Q: The target is a DUF1569 domain-containing protein from Bacteroidota.

Target sequence: MSSIFNDQDKNELLRRIEKVAPSNPAVWGKMNVNQMLSHCSEGLKMTTGALTPRRVLFPINVLGRLLKNKVLGAGEFRRNSPTAPELTITDTRDFEQEKGRLIAAVNELYAKGEAGIKEEIHPFFGKMTQKEWGILNYKHLDHHLRQFGV

Starting nanobody, numbered sequentially along its chain: QVQLVESGGGVVQTGDSLMLSCTVSGHTFDLYIDGWFRQTPRKQREFVAAIDNVGGVAIYGNSVKGRFTVSRDNAKNMVYLRMNSLKPEDTAVYFCAVYDLGFDGGMSIRVYDYWGQGTQVTVSS

In silico complex, binder last:
């Protein structure tokens, strides 16, 4: 499975981010490209523990733990999924600033490596391994890059 | 939008079996969880059972484990609760619930919950 901690996969993601232009239309959803770049940067903060979304409650949390491997092992994520309030971007953003922030965030996470991941708990899936965080971050970026045609 | 209709409630005797049905339609997402809860006048709503959208995983409340079975028939848009070995303590209004689950690329989840109007089950001594 692809992972943000794999050099080839990380470089693939960075090449795709570099192709993003201010005029790229979304293939689905309501975000503009600037909001997508910011949203992806905020998502990386979950992996480092810098952003901790509210956990889901019983019984959903138990089922989330049991469904983790199915969701992480699946192909592309579903389109038009809503996001947690903590990750929702509704204001305007500067394109070059947000693109630069995302590139820097990907490189910083990669440089920390799996061993640098301290967050253990996903709000839905429960306990996560460092490898599983790597897979999840790749899939998240891949999903939103596809959303904008790159 | 999600629409839920429960049926199958009624009056039964201790030891009887009963099956509740819930017709569920209008899911927005491919991942959702269907659940059954029950309510007595003097207690908080109690979790009974839940099942994932393909029927691969089910979980049960401690008071009903071993006696109740949740299942689904996706071709008919139906979720079922089979209740065996019924006791007077099982007397309650039973609610069907749907948790429609939105993933944002897997990093977070938004949960939308929908509830039916309930169906009465009364278990006589």
């Amino acid at each position: 499975m692809s992972s943000i901690f794999n050099d080839q996969d990380k470089n693939e993601l960075l090449r795709r981010i570099e192709k993003v232009a201010p005029s790229n239309p979304a293939v689905w959803g309501k975000m503009n490209v600037n909001q997508m770049l910011s949203h992806c940067s905020e998502g990386l903060k979950m992996t480092t523990g810098a952003l901790t979304p509210r956990r889901v409650l019983f019984p959903i949390n138990v089922l989330g733990r049991l469904l983790k491997n199915k969701v992480l092992g699946a192909g592309e994520f579903r389109r038009n999924s809503p996001t947690a309030p903590e990750l929702t971007i509704t204001d305007t953003r500067d394109f070059e600033q947000e693109k630069g922030r995302l590139i820097a965030a990907v490189n910083e996470l990669y440089a920390k490596g799996e061993a640098g991941i301290k967050e253990e708990i996903h709000p839905f899936f429960g306990k996560m391994t460092q490898k599983e965080w790597g897979i999840l971050n790749y899939k998240h970026l891949d999903h939103h890059l596809r959303q904008f045609g790159v | 939008q999600v629409q839920l209709v429960e049926s199958g409630g009624g009056v039964v005797q201790t030891g009887d079996s009963l099956m509740l049905s819930c017709t569920v339609s209008g899911h927005t997402f491919d991942l959702y969880i269907d659940g059954w809860f029950r309510q007595t006048p003097r207690k908080q709503r109690e979790f009974v059972a839940a099942i994932d959208n393909v029927g691969g995983v089910a979980i049960y409340g401690n008071s009903v484990k071993g006696r109740f079975t949740v299942s689904r028939d996706n071709a008919k848009n139906m979720v079922y609760l089979r209740m065996n070995s019924l006791k007077p303590e099982d007397t309650a209004v039973y609610f069907c619930a749907v948790y429609d689950l939105g993933f944002d690329g897997g990093m977070s989840i938004r949960v939308y919950d929908y509830w039916g109007q309930g169906t009465q089950v009364t278990v006589s001594s």

A: All structures and outcomes here come from computation, not from experiment.

Q: If we swap in G105→L, in CDR3, is the binder expected to hold the target any differently?

A: Not really; predicted binding is about the same. Leucine rests against target F77, K139, H140 and H143, in a space glycine hardly fills. Binder S108 loses a hydrogen bond and I59 a contact, which may offset the gain. The starting design remains the reference, the best so far.

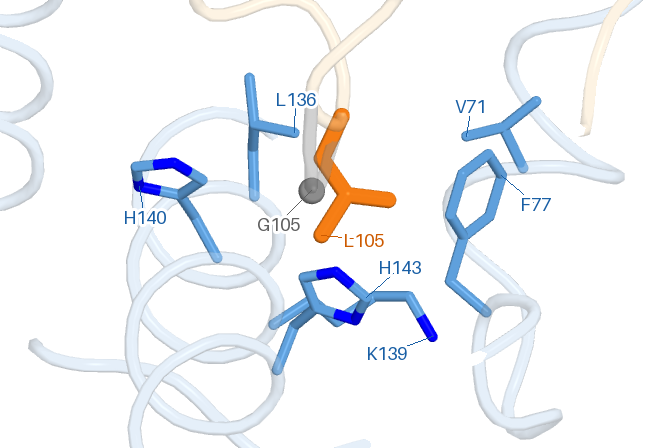
G105→L near target F77, K139, H140 and H143, with the old side chain gray, the new one orange and target residues blue. Only one of the repeated predictions is pictured each time, with dashes for its possible hydrogen bonds; the text follows the consensus of the predictions, so the two can differ.

Q: Rate D104→A with I109→M, both in CDR3, for predicted affinity.

A: Negative, most likely. Binder D104 hydrogen-bonds to target H39, T83 and H144, which alanine's side chain cannot do, and binder I109 leans on target F124. The variant has no reliable placement, and the blame cannot be divided.

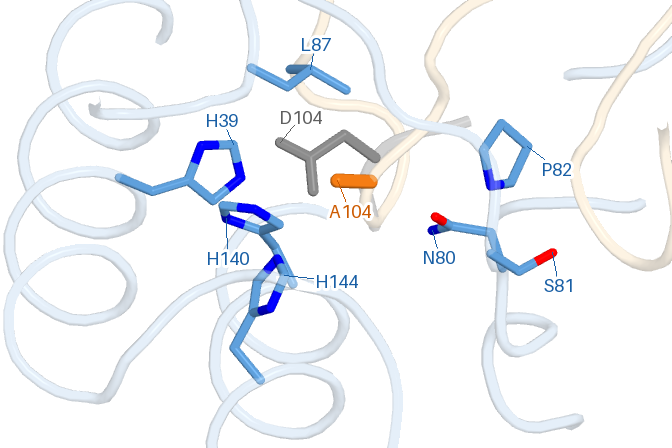
D104→A near target H39, H140 and H144.

Q: If D104→T were the only difference from the reference, would predicted binding remain the same?

A: No, it would decrease, and the binding mode is again uncertain. Threonine is polar but uncharged and branched, so the target's histidines may need aspartate's charge or shape.

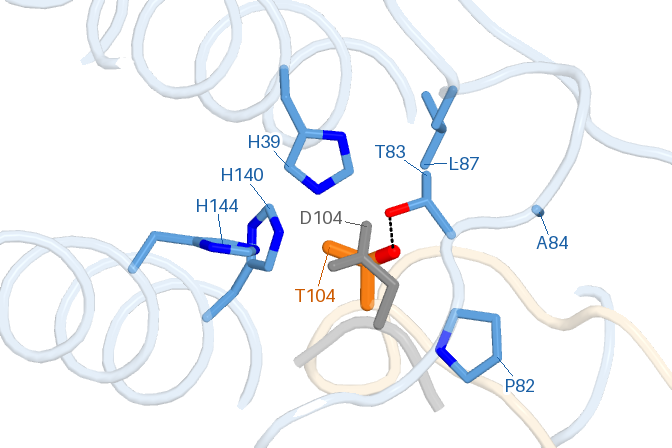
D104→T near target H39, T83 and H144.

Q: Does S108→G, in CDR3, change the predicted hold?

A: Yes, it holds on far better and becomes the reference. Serine's hydrogen bond to the backbone of target A84 disappears, as do binder D104's bonds to target H39 and H144. However, binder F103 gains target F77 and H122, and D104 meets target S81. Glycine's small size and backbone freedom probably let the loop seat better.

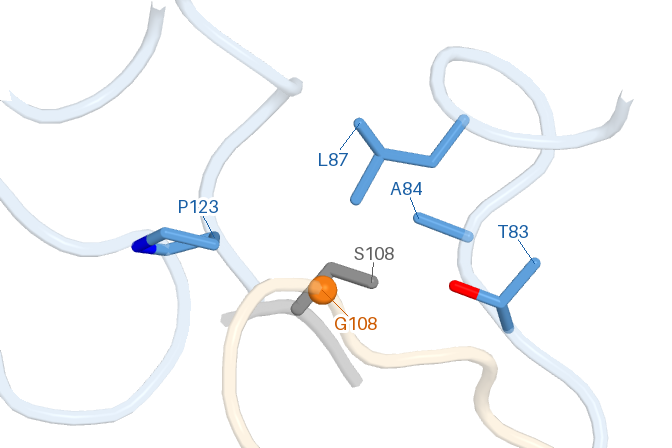
S108→G near target T83, A84, L87 and P123.

Q: How do F29→Y in CDR1 and Y99→D in CDR3 rate for predicted affinity?

A: Strongly negative, with no dependable pose. In the reference, binder F29 lies against target S81 and P82, and binder Y99 covers target P59 and I60. A charge facing that nonpolar pair could be costly, though the added hydroxyl at 29 may matter too.

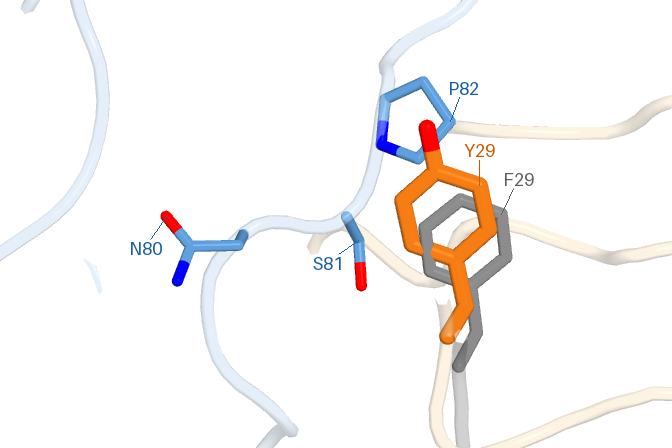
F29→Y near target N80, S81 and P82.

Q: With D30→S in CDR1 and G105→L, would predicted binding stay the same?

A: No, it would fall sharply, and the complex cannot be placed with confidence. Serine cannot keep binder D30's salt bridge to target R78. Leucine 105 is tolerated in the starting design but might fit differently with glycine at 108, so either edit could be responsible.

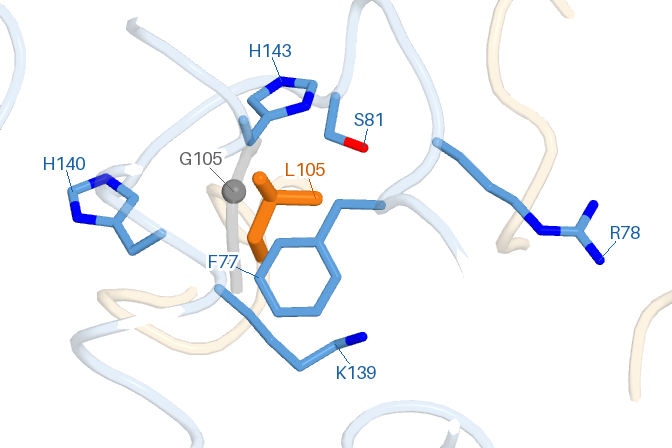
G105→L near target F77, H140 and H143.

Q: If we pair D30→S with D104→N, does the modelled hold change?

A: Yes, it loses much of its hold, and its position is unresolved. Both edits remove a negative charge, one facing target R78 and the other hydrogen-bonded to target H143. Asparagine keeps roughly aspartate's shape, hinting that charge matters, but the shared D30→S clouds that inference.

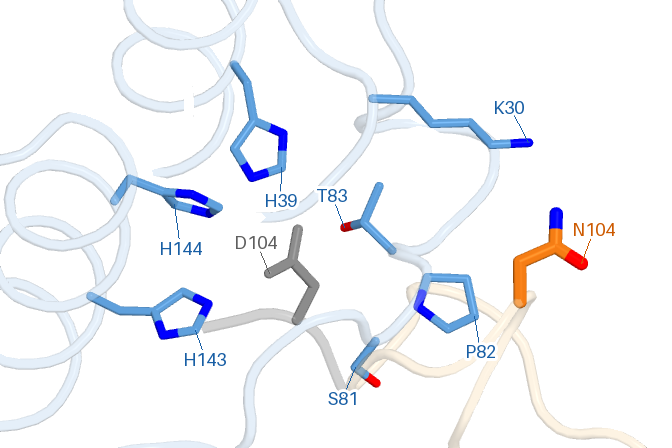
D104→N laid onto the reference pose, near target H39, H143 and H144.

Q: Rate F29→Y with G105→T for predicted affinity.

A: Very negative, most likely. Tyrosine keeps target P82 but loses S81. Threonine presses against target F77, H140 and H143, while neighbouring binder D104 trades target H143 for H39, H140 and H144. The loop may be displaced, although neither edit is isolated.

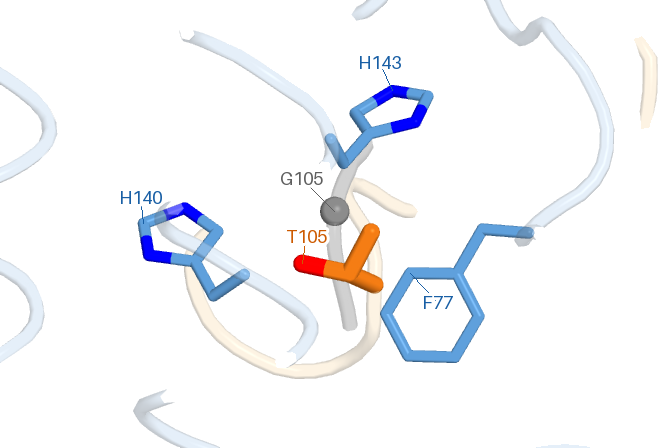
G105→T near target F77, H140 and H143.

Q: If V54→R and G55→Y, in CDR2, were the only differences, would predicted binding be unchanged?

A: No, it would increase, and both enter the reference. Where glycine makes no lasting contact, tyrosine spreads across target L67, K70 and V71, a helical surface suited to a broad ring. Valine only grazes target K70, and the arginine replacing it sits near the similarly charged target R78. Tyrosine is thus the likelier contributor, though that is unproven.

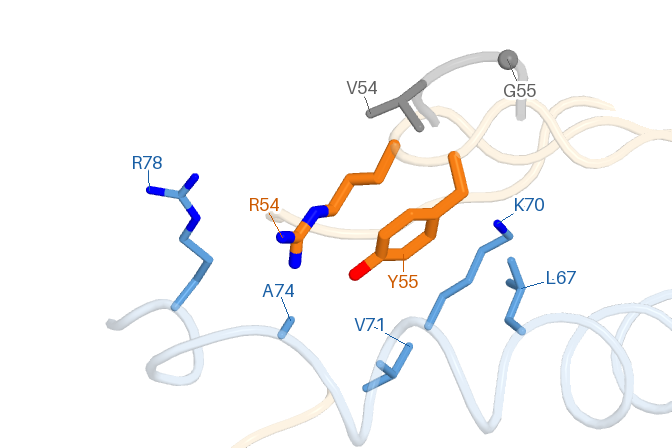
G55→Y and V54→R near target L67, K70, V71 and R78, with the old binder laid onto the new pose.

Q: Do D30→G and Y99→F alter the predicted hold?

A: Yes, it holds on better, and both carry forward. Glycine gives up the salt bridge to target R78, so that bridge is dispensable here, and binder F29 picks up target S81. Phenylalanine keeps target I60 but loses P59. Shedding a hydroxyl may suit this nonpolar spot, but the contacts do not clearly explain the gain.

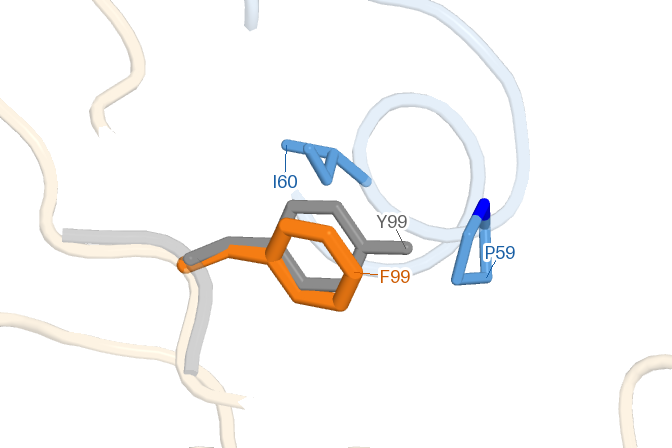
Y99→F near target P59 and I60.

Q: What is the predicted effect of I33→Q in CDR1 with F103→W in CDR3?

A: A large negative one. Glutamine hydrogen-bonds to the backbone of target P59 but loses I60, bringing a polar group into a greasy patch. Tryptophan keeps position 103's backbone bonds and target F125, while exchanging F124 for V71. Either the polarity or the bulk could be at fault.

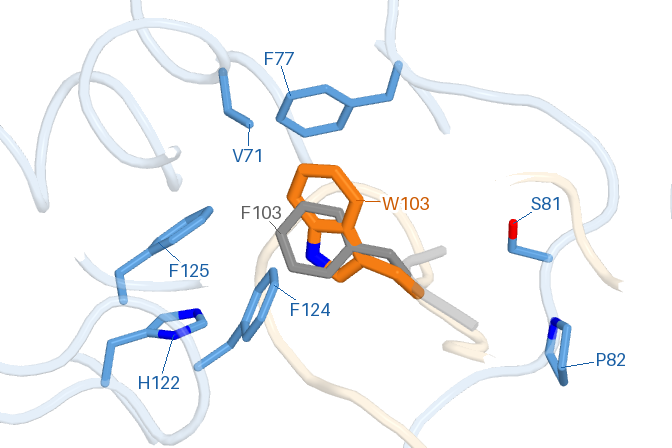
F103→W near target V71, F124 and F125.

Q: With only G56→D, in CDR2, would predicted binding remain the same?

A: Yes, about the same, so the reference stays. Neither glycine nor aspartate touches the target consistently, which probably leaves the new charge in solvent.

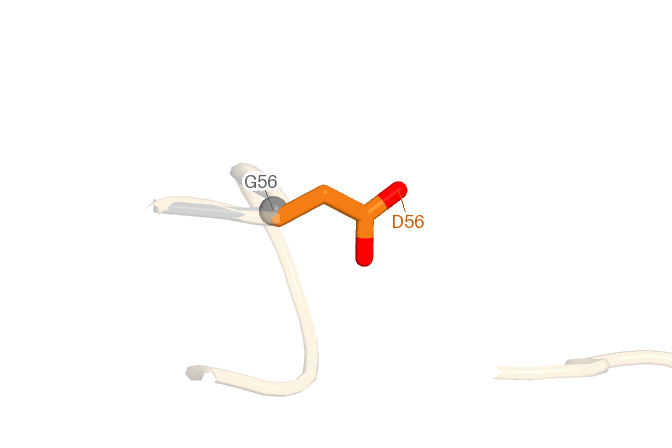
G56→D, with no target residue close enough to draw.

Q: If we swap in G108→S, is the hold expected to differ?

A: Yes, it weakens greatly. Serine only brushes target H39 and M46, without its original bond to A84. The pose shifts, and binder F103 and D104 lose their backbone hydrogen bonds with target P82. This supports the idea that glycine matters through the loop shape it permits.

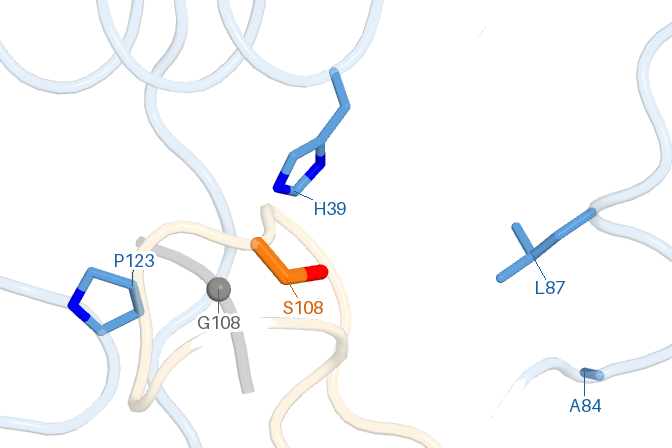
G108→S near target H39, A84, L87 and P123.

Q: Rate V57→W in CDR2 with F103→I for predicted affinity.

A: Negative, most likely. Binder V57 nestles among target L63, L66, L67 and K70, whereas the larger tryptophan keeps only L66 and L67. Isoleucine preserves the backbone bonds at 103 but loses target F125. Both seem to fit less well, and their effects cannot be separated.

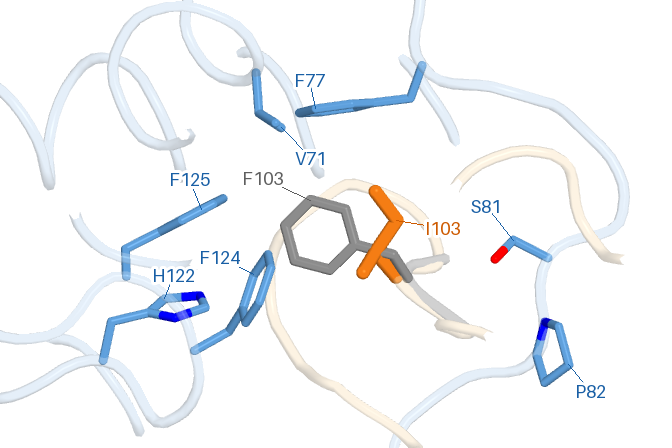
F103→I near target S81, P82, F124 and F125.

Q: If L101→V, in CDR3, were the sole change, would predicted binding hold steady?

A: No, it would decrease. Valine still touches target F124, but binder F103 loses its backbone bond with target P82. The shorter side chain, branching next to the backbone, may nudge the loop out of place.

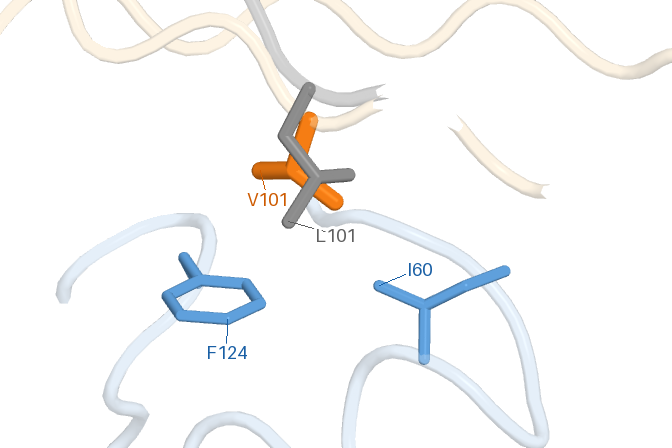
L101→V near target I60 and F124.

Q: Do G30→E and, in CDR2, A50→L change the modelled hold?

A: Yes, it loses hold. Glutamate reaches target R78 without forming a salt bridge. Leucine meets target P59 and L63, where alanine only skims L63. Meanwhile, binder F29, V111 and Y112 lose target S81, I60 and P82, respectively. Added bulk at either site may disturb the existing fit.

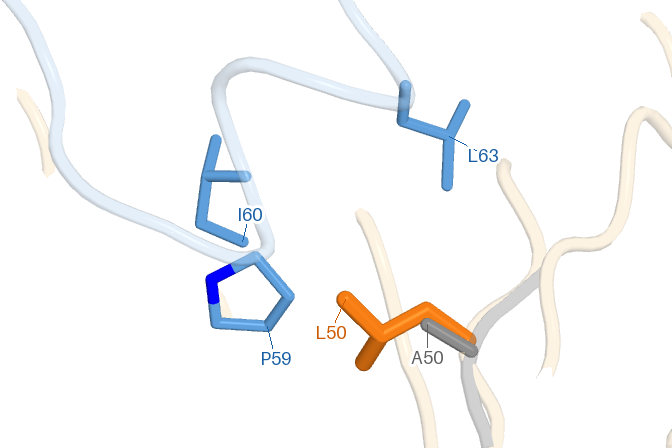
A50→L near target P59, I60 and L63.

Q: How do G106→P and Y112→P, both in CDR3, rate for predicted affinity?

A: Strongly negative. Proline 106 keeps the backbone bond to target H122 and adds contacts with V71, F77, F125 and L136. Proline 112 gives up tyrosine's contact with target P82, which binder F29 also loses. Either rigid ring could distort the loop enough to outweigh the new contacts.

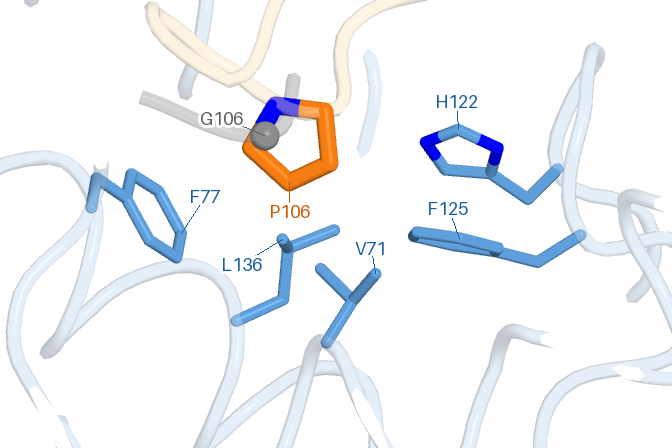
G106→P near target V71, F77, H122, F125 and L136.

Q: With G102→P and G105→L, in CDR3, would predicted binding remain the same?

A: No, it would drop steeply. Proline sits closer against target P82 than glycine does, but leucine merely grazes target H122. Between them, binder F103 and D104 lose their backbone bonds with P82, and D104 loses target H143. This turn probably needs small, flexible residues, though neither edit stands alone here.

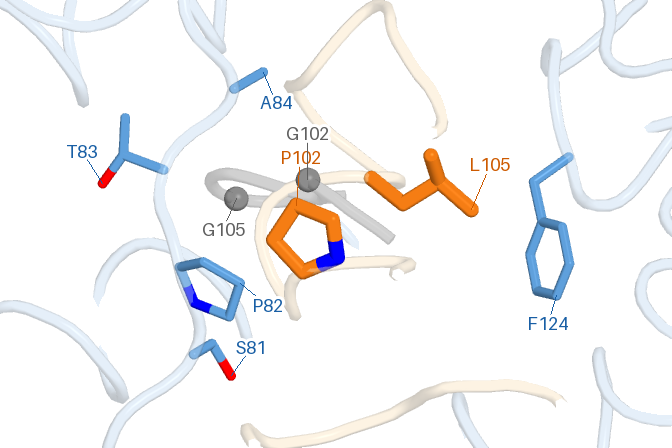
G102→P and G105→L near target S81, P82, T83 and F124, with the old binder laid onto the new pose.

Q: Which design is best overall?

A: The one carrying D30→G, V54→R, G55→Y, Y99→F and S108→G. It has a confidently modelled interface and is predicted to bind far better than the start.

Its sequence: QVQLVESGGGVVQTGDSLMLSCTVSGHTFGLYIDGWFRQTPRKQREFVAAIDNRYGVAIYGNSVKGRFTVSRDNAKNMVYLRMNSLKPEDTAVYFCAVFDLGFDGGMGIRVYDYWGQGTQVTVSS

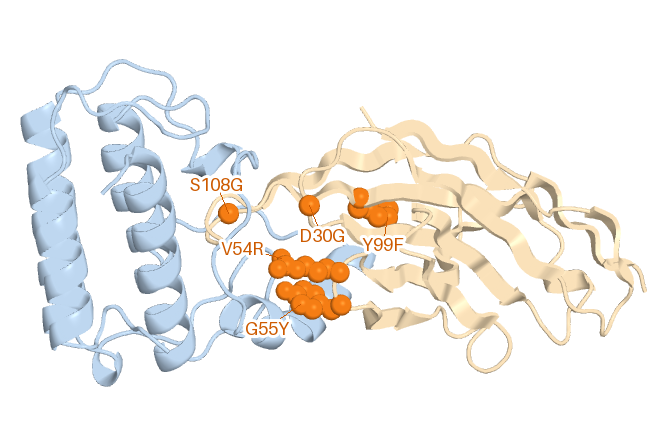
The whole final complex, with the target pale blue, the binder pale orange and changed side chains as orange spheres.

Q: What does this target want from a binder?

A: The predictions favor a precisely shaped CDR3 whose backbone bonds to target S81, P82 and H122. Glycine at binder 108 has the clearest support, and aspartate at 104, beside the target's histidines, fares better than threonine. Nonpolar side chains surround them: binder L101, F103 and I109 against target F124, and M107 against target M46 and L136.

They also favor hydrophobic cover for the target's stretch from F58 to V71, supplied by binder I33, V57, I59 and F99, framework F37 and F47, and the ring of Y55. Binder F29 and Y112 cover target P82. Position 56 tolerates a charge, and a salt bridge to target R78 appears optional.

Avoid serine at 108 and valine at 101. On weaker evidence from paired edits, avoid CDR3 prolines, polar replacements at 33 or 99, and added bulk at 50, 57 or 105. Extra contacts seem to help predicted binding only when the loop keeps its fit.